# Editing a minibinder against a DUF5063 protein

The target was a DUF5063 domain-containing protein from Betaproteobacteria.

Target sequence: MPRSEQRRSVAERFSLEARRFAAWADGSAAPPPLRAPIALRRVVALYAAALDLPQPWSEHVSHRREGEFDLSQRLAAVRERAAALPLQHYSEIFSPLVPADEPVVGDLADDLVDIYRDIATGLHLFDAGRIDDALWEWGFNFQAHWGEHASSAIRALHCYLAREDPSGLSSNT

Starting binder: MSPEEVIEAIKNSSRDERRMVKVMANSEEATEEQILYFLAMMAWRLGVDLDVDDLTEEDIERILEEFK

The predicted pose of the binder on its target:
């Protein structure tokens, strides 16, 4: 099996979860408003899919500059929708590895916006046929950026639901 | 834009962008093409005018070394 076909298949699978997350977050295909149990499920599904991404250090990436691509209206939409979530701020530590950082205040809306920006940027590349660039964008930023936002959001949403709405942590049966 | 201007833009960016650069700077397996791709995308994120094809190996090392 050629390596390019394998990488395309991986990119196609991730793009489905990425598109599902993006459409939910920016409201293009999801009912309003954003809700905590669904937010948890969307971020967990995206995180799990990202663990299947290849190593980001592919020689097949291109540094050619992308044409005009403006996310500002969609980022504003995500932030606006996230403002409806009952959880907004939470305690966290930027790096949990010892010796630990001092506590900071996490911001769930910013987490969703930061995740969305990286995901949508990769989708733009993917839709332009730049498969290796999309995989790199998603995979490197998972390691360096949006993955931390996702894991922080997951923990914050879980802790919120466990205290304030435990039925949100169970299946809808 | 000079290497010094790129360094200053990164220093004035958010913690997230500085962390991304630090991860790249400490990546021993990164190829030159991956580093150039990263710098081009970082410049795009920061709204700075950088042509990565104008950077020398020395320029790249200088930028990355600043953030190790």

However plausible they seem, the structures and binding effects described here were computed, not measured.

## Trial 1: Phe38 to Tyr and Arg45 to Lys

On the binder's third helix, Phe38 lay against the target's Trp136 and Phe140, while Arg45 formed a salt bridge with target Asp118, close to Arg117. With both replaced, the design was predicted to bind worse. It could not be placed reliably on the target, so neither edit could be singled out. The starting binder remained the template for further edits.

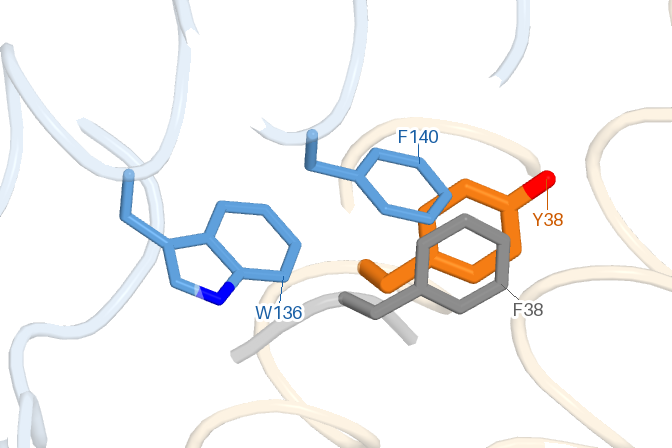
Phe38 to Tyr beside Trp136 and Phe140, with the old side chain gray, the new one orange and target residues blue. Throughout, dashed lines are the polar contacts of just the one model drawn; the description keeps to bonds found in a majority of the models.

## Trial 2: Asp16 to Phe

Asp16, on the binder's second helix, hydrogen-bonded to the target's His145 and His149 near the like-charged Asp114. The predicted effect of phenylalanine was negative. Its ring touched both histidines and target Phe94 but made no hydrogen bonds, suggesting that those bonds outweighed any charge repulsion.

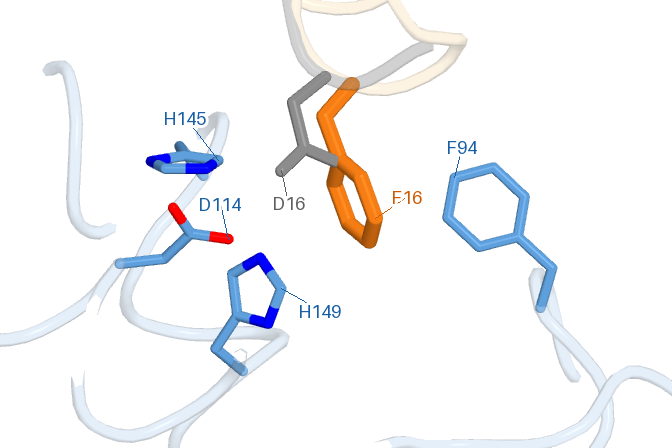
Asp16 to Phe among target Phe94, Asp114, His145 and His149.

## Trial 3: Met24 to Lys

Further along that helix, Met24 nestled among the target's Trp57, Trp136 and Phe140. Lysine made a far poorer predicted binder. No dependable pose emerged, plausibly because a charge was costly to bury among these rings.

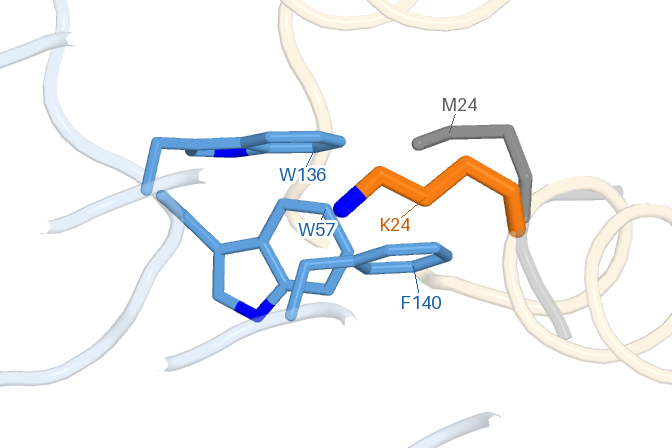
Met24 to Lys, overlaid on the earlier design's pose, with target Trp57, Trp136 and Phe140.

## Trial 4: Trp44 to Glu

Binder Trp44, on the third helix, only grazed the target's Phe69 and Thr121. Glutamate was expected to help, and this design became the template. Glu44 formed a salt bridge with target Arg65, which probably outweighed both the nearby negative charge of target Glu68 and the loss of binder Arg45's bridge to Asp118.

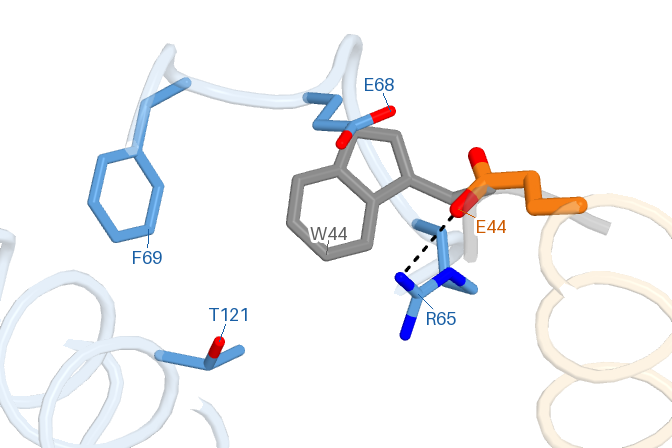
Trp44 to Glu with target Arg65, Glu68, Phe69 and Thr121.

## Trial 5: Glu33 to Asp

Early in the binder's third helix, Glu33 hydrogen-bonded to the target's His60 and touched Ser62. Shortening it left predicted binding about the same, and the edit was not kept. Asp33 merely brushed target Val61, so the old contacts seemed to be worth little.

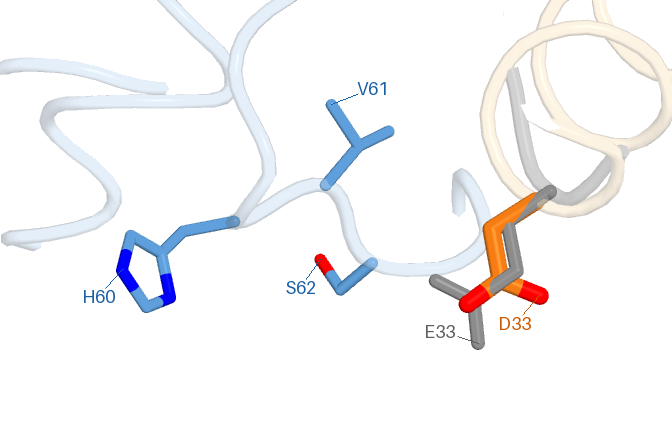
Glu33 to Asp near target His60, Val61 and Ser62.

## Trial 6: Arg15 to Val and Phe38 to Arg

In the template, Arg15 on the second helix leaned on target Phe94, and Phe38 on target Phe140. The predicted effect of this pair was strongly negative. The variant's placement was uncertain. Putting a charge against the aromatic patch was a plausible cause, though the valine may have contributed.

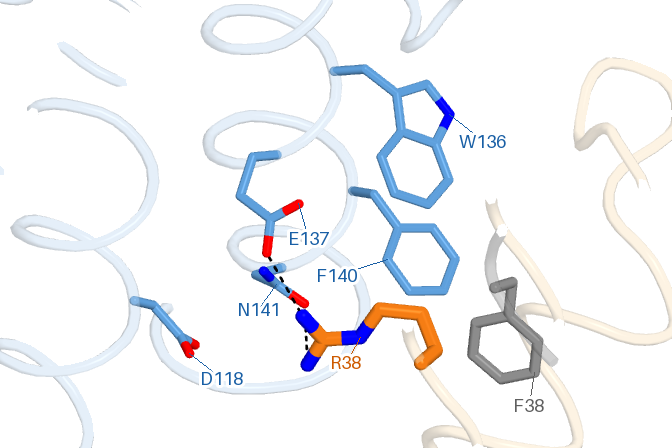
Phe38 to Arg with target Asp118, Trp136, Glu137, Phe140 and Asn141.

## Trial 7: Met24 to Phe and Tyr37 to Arg

Binder Met24 touched the target's Trp57, Trp136 and Phe140. Tyr37, on the binder's third helix, lay against target Arg64, Arg65 and Trp136 and hydrogen-bonded to Arg65 and Glu137. Together the edits were predicted to be harmless but offered no gain, so the template stood. Phe24 lost Trp136, while Arg37 formed salt bridges with target Asp133 and Glu137 but approached the positive Arg65 and Arg130. Gains and costs may have cancelled.

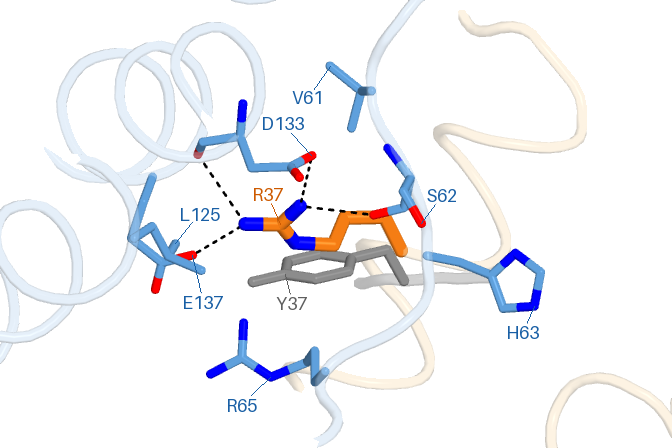
Tyr37 to Arg among target residues including Ser62, Arg65, Asp133 and Glu137.

## Trial 8: Leu46 to Ile

Leu46, on the binder's third helix, had no lasting contact with the target. Isoleucine was predicted to bind about as well and was not adopted. It made no lasting contact either, which probably explained the indifference.

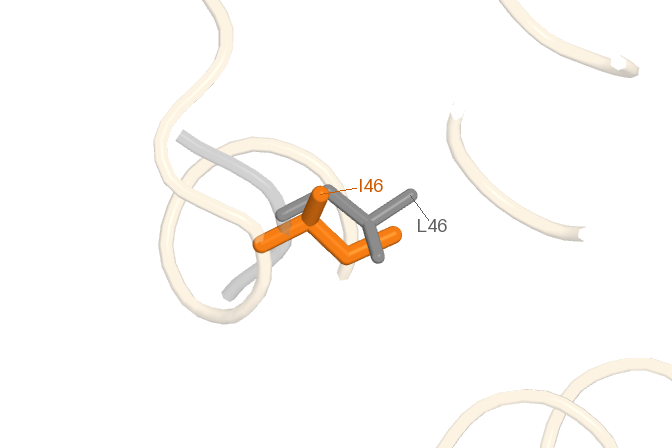
Leu46 to Ile, with no target residue near enough to draw.

## Trial 9: Ala30 to Leu

Ala30, in the loop between the binder's second and third helices, rested on target Trp57. Leucine was expected to hurt. It touched target Trp136 instead, and binder Met24 and Ser27 also lost Trp57, as though the added bulk had disturbed the fit around that ring.

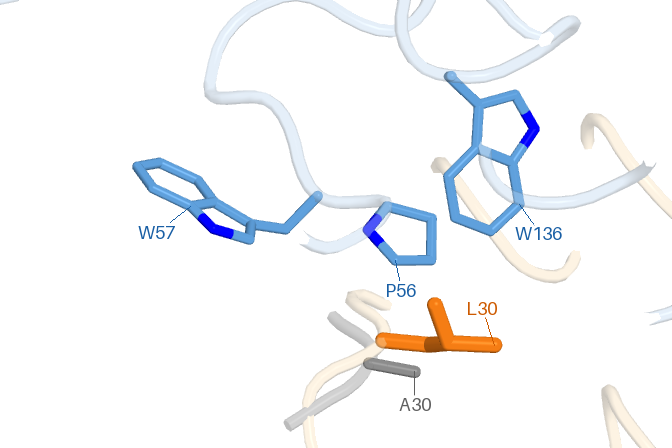
Ala30 to Leu with target Pro56, Trp57 and Trp136.

## Trial 10: Pro3 to Ala and Glu33 to Ala

Pro3, on the binder's first helix, had no steady partner on the target, whereas Glu33 contacted target His60 and Ser62. The double alanine variant was a better predicted binder and became the template. Ala3 stayed out of contact, Ala33 skimmed target His60 and Val61, and binder Arg45 regained its bridge to Asp118. Alanine's preference for helices may have helped, but neither edit was tested alone.

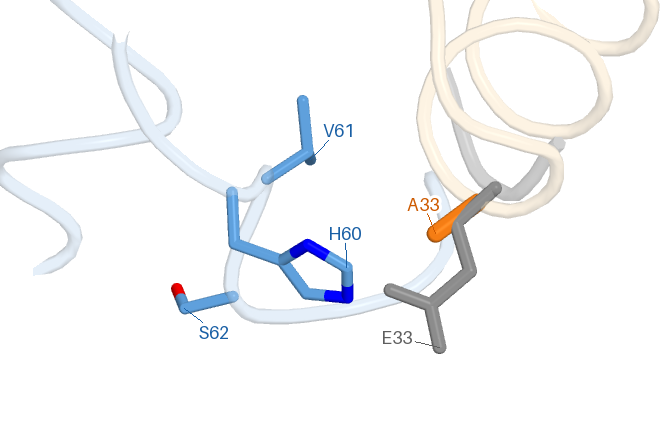
Glu33 to Ala beside target His60, Val61 and Ser62.

## Trial 11: Gln34 to Ile

Gln34, on the binder's third helix, hydrogen-bonded to the target's loop backbone at Pro56 and Glu59 and touched Val61 and Trp136. Isoleucine was predicted to be harmful. It sat against target Trp57 and Trp136, but its side chain could not bond to the backbone, which was the likely cost.

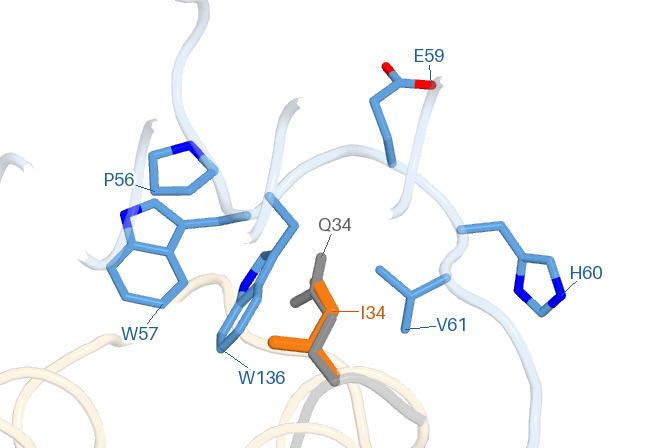
Gln34 to Ile with target residues including Pro56, Trp57, Glu59, Val61 and Trp136.

## Trial 12: Glu29 to Arg

The binder's loop residue Glu29 scarcely reached target Trp57. Reversing its charge had an essentially neutral predicted effect, and the template was unchanged. Arg29 did settle against the ring, but that contact apparently added little.

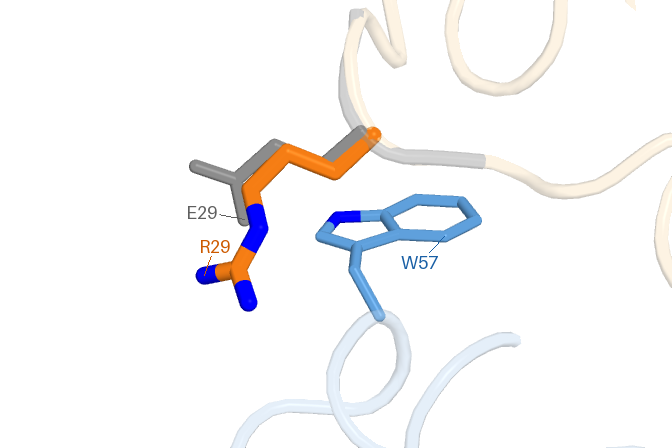
Glu29 to Arg next to target Trp57.

## Trial 13: Met20 to Gln

From the binder's second helix, Met20 covered the target's Phe140, Ala144 and His145. The glutamine variant was predicted to bind far worse. Gln20 lost Phe140, and binder Gln34 lost its hydrogen bonds to the target loop. An amide, though similar in size, probably suited this largely nonpolar surface poorly.

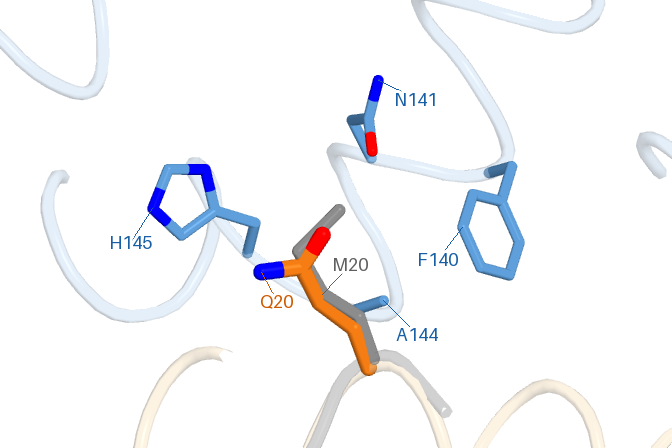
Met20 to Gln with target Phe140, Asn141, Ala144 and His145.

## Trial 14: Gln34 to Phe

Binder Gln34, still bonded to the backbone of target Pro56 and Glu59 in the template, was exchanged for an aromatic residue. This was expected to hurt badly. Phe34 touched target Trp57, Ser58 and Val61 without hydrogen bonding, while binder Met24, Met41 and Arg45 lost Trp136, Phe140 and Asp118, respectively. Bulk seemed to compound the loss of the amide.

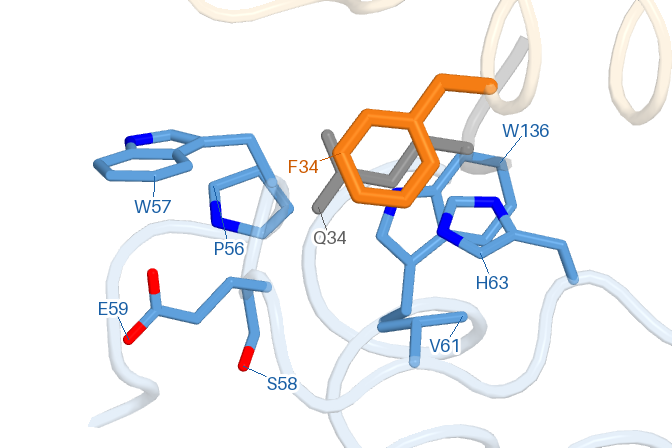
Gln34 to Phe with target residues including Pro56, Trp57, Ser58, Glu59 and Val61.

## Trial 15: Ala40 to Ser

Ala40, midway along the binder's third helix, sat against target Arg65. The predicted effect of adding a hydroxyl was strongly positive, and the variant became the template. Ser40 still touched Arg65 and showed no new hydrogen bond, so its own contacts did not explain the gain. Elsewhere, binder Glu29 and Gln34 closed on target Trp57, with Gln34 bonding to its backbone, perhaps reflecting a better-seated target loop.

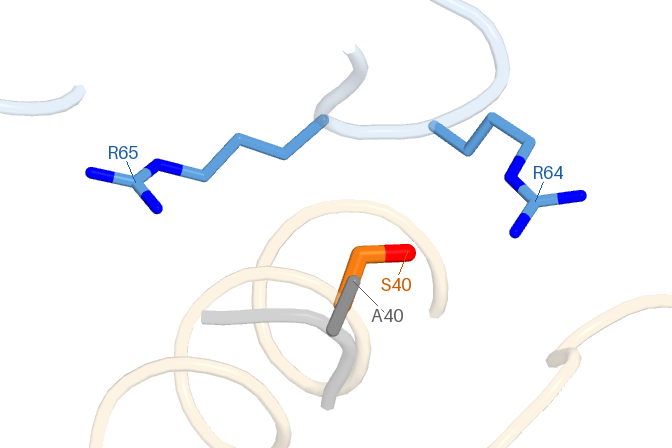
Ala40 to Ser beside target Arg64 and Arg65.

## Trial 16: Gln34 to His and Tyr37 to Trp

Binder Gln34 now held the backbone of target Trp57, while Tyr37 spanned the target's loop and helix, from Val61 across to Trp136, and hydrogen-bonded to Glu137. Changing both gave a much poorer predicted binder. His34 bonded to the backbone of target Glu59 instead, and Trp37 kept the Glu137 bond. However, binder Met20 lost Phe140, and Phe38 and Met41 lost Trp136. Either new ring, or both, may have loosened the hydrophobic core of the interface.

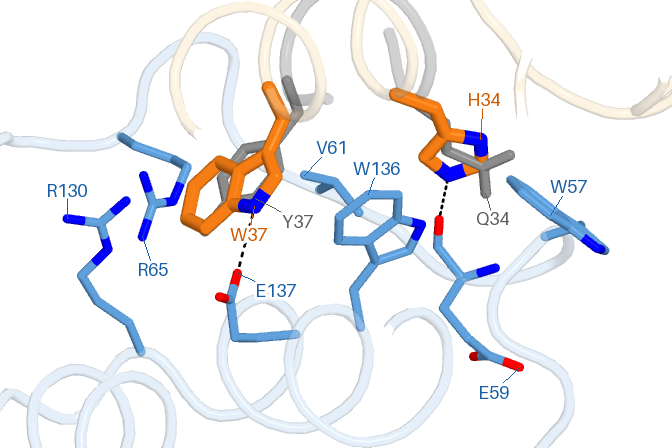
Gln34 to His and Tyr37 to Trp with target residues including Trp57, Glu59, Arg65, Trp136 and Glu137.

## Trial 17: Phe38 to Leu

Binder Phe38, lying against target Trp136 and Phe140, was this time changed alone. Leucine was predicted to be very harmful. It kept only Phe140, and the neighbouring Tyr37 lost packing against target Ser62, Asp133 and Glu137. Hydrophobicity alone was apparently no substitute for the broad, flat ring.

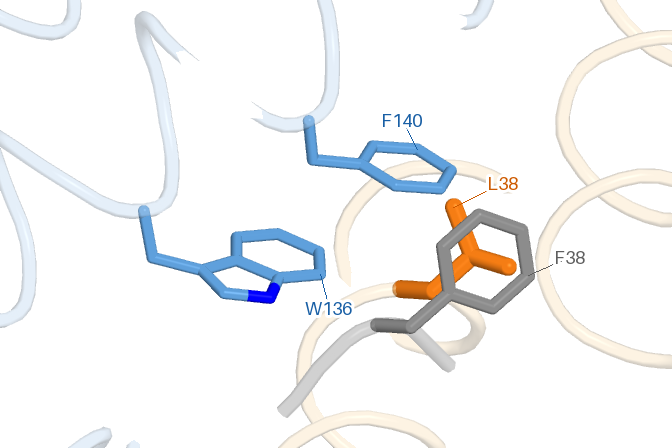
Phe38 to Leu with target Trp136 and Phe140.

## The design with Pro3 to Ala, Glu33 to Ala, Ala40 to Ser and Trp44 to Glu

The template from trial 15 was the best overall. It was predicted to bind far better than the starting binder, with a confidently modelled interface.

Final binder: MSAEEVIEAIKNSSRDERRMVKVMANSEEATEAQILYFLSMMAERLGVDLDVDDLTEEDIERILEEFK

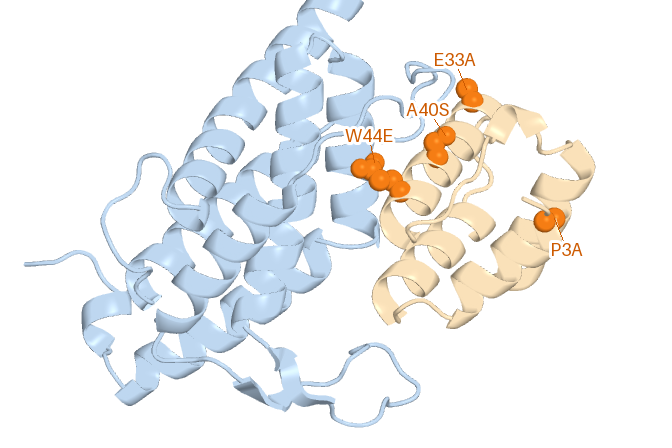
The whole final complex, with the target pale blue, the binder pale orange and side chains that differ from the start as orange spheres.

## What the target wanted from a binder

The predictions favored a hydrophobic core of binder Met20, Met24 and Phe38, joined by the untested Val23 and Met41, over the target's Trp57, Trp136, Phe140 and Ala144. Designs with a polar or charged residue at 20, 24 or 38 fared worse, as did the one with leucine at 38.

Around that core, they favored hydrogen-bonding side chains: Asp16 facing the target's His145 and His149, and Gln34 facing its loop backbone. Hydrophobic replacements hurt predicted binding at both positions. Binder Tyr37 linked the target's loop and helix, although arginine was tolerated there alongside Phe24.

Toward the rim, they favored a small residue at binder position 30, and Ser40 and an acidic Glu44 facing target Arg65. Alanines at 3 and 33 were predicted to help as a pair, while the edits tried at 29 and 46 made little difference.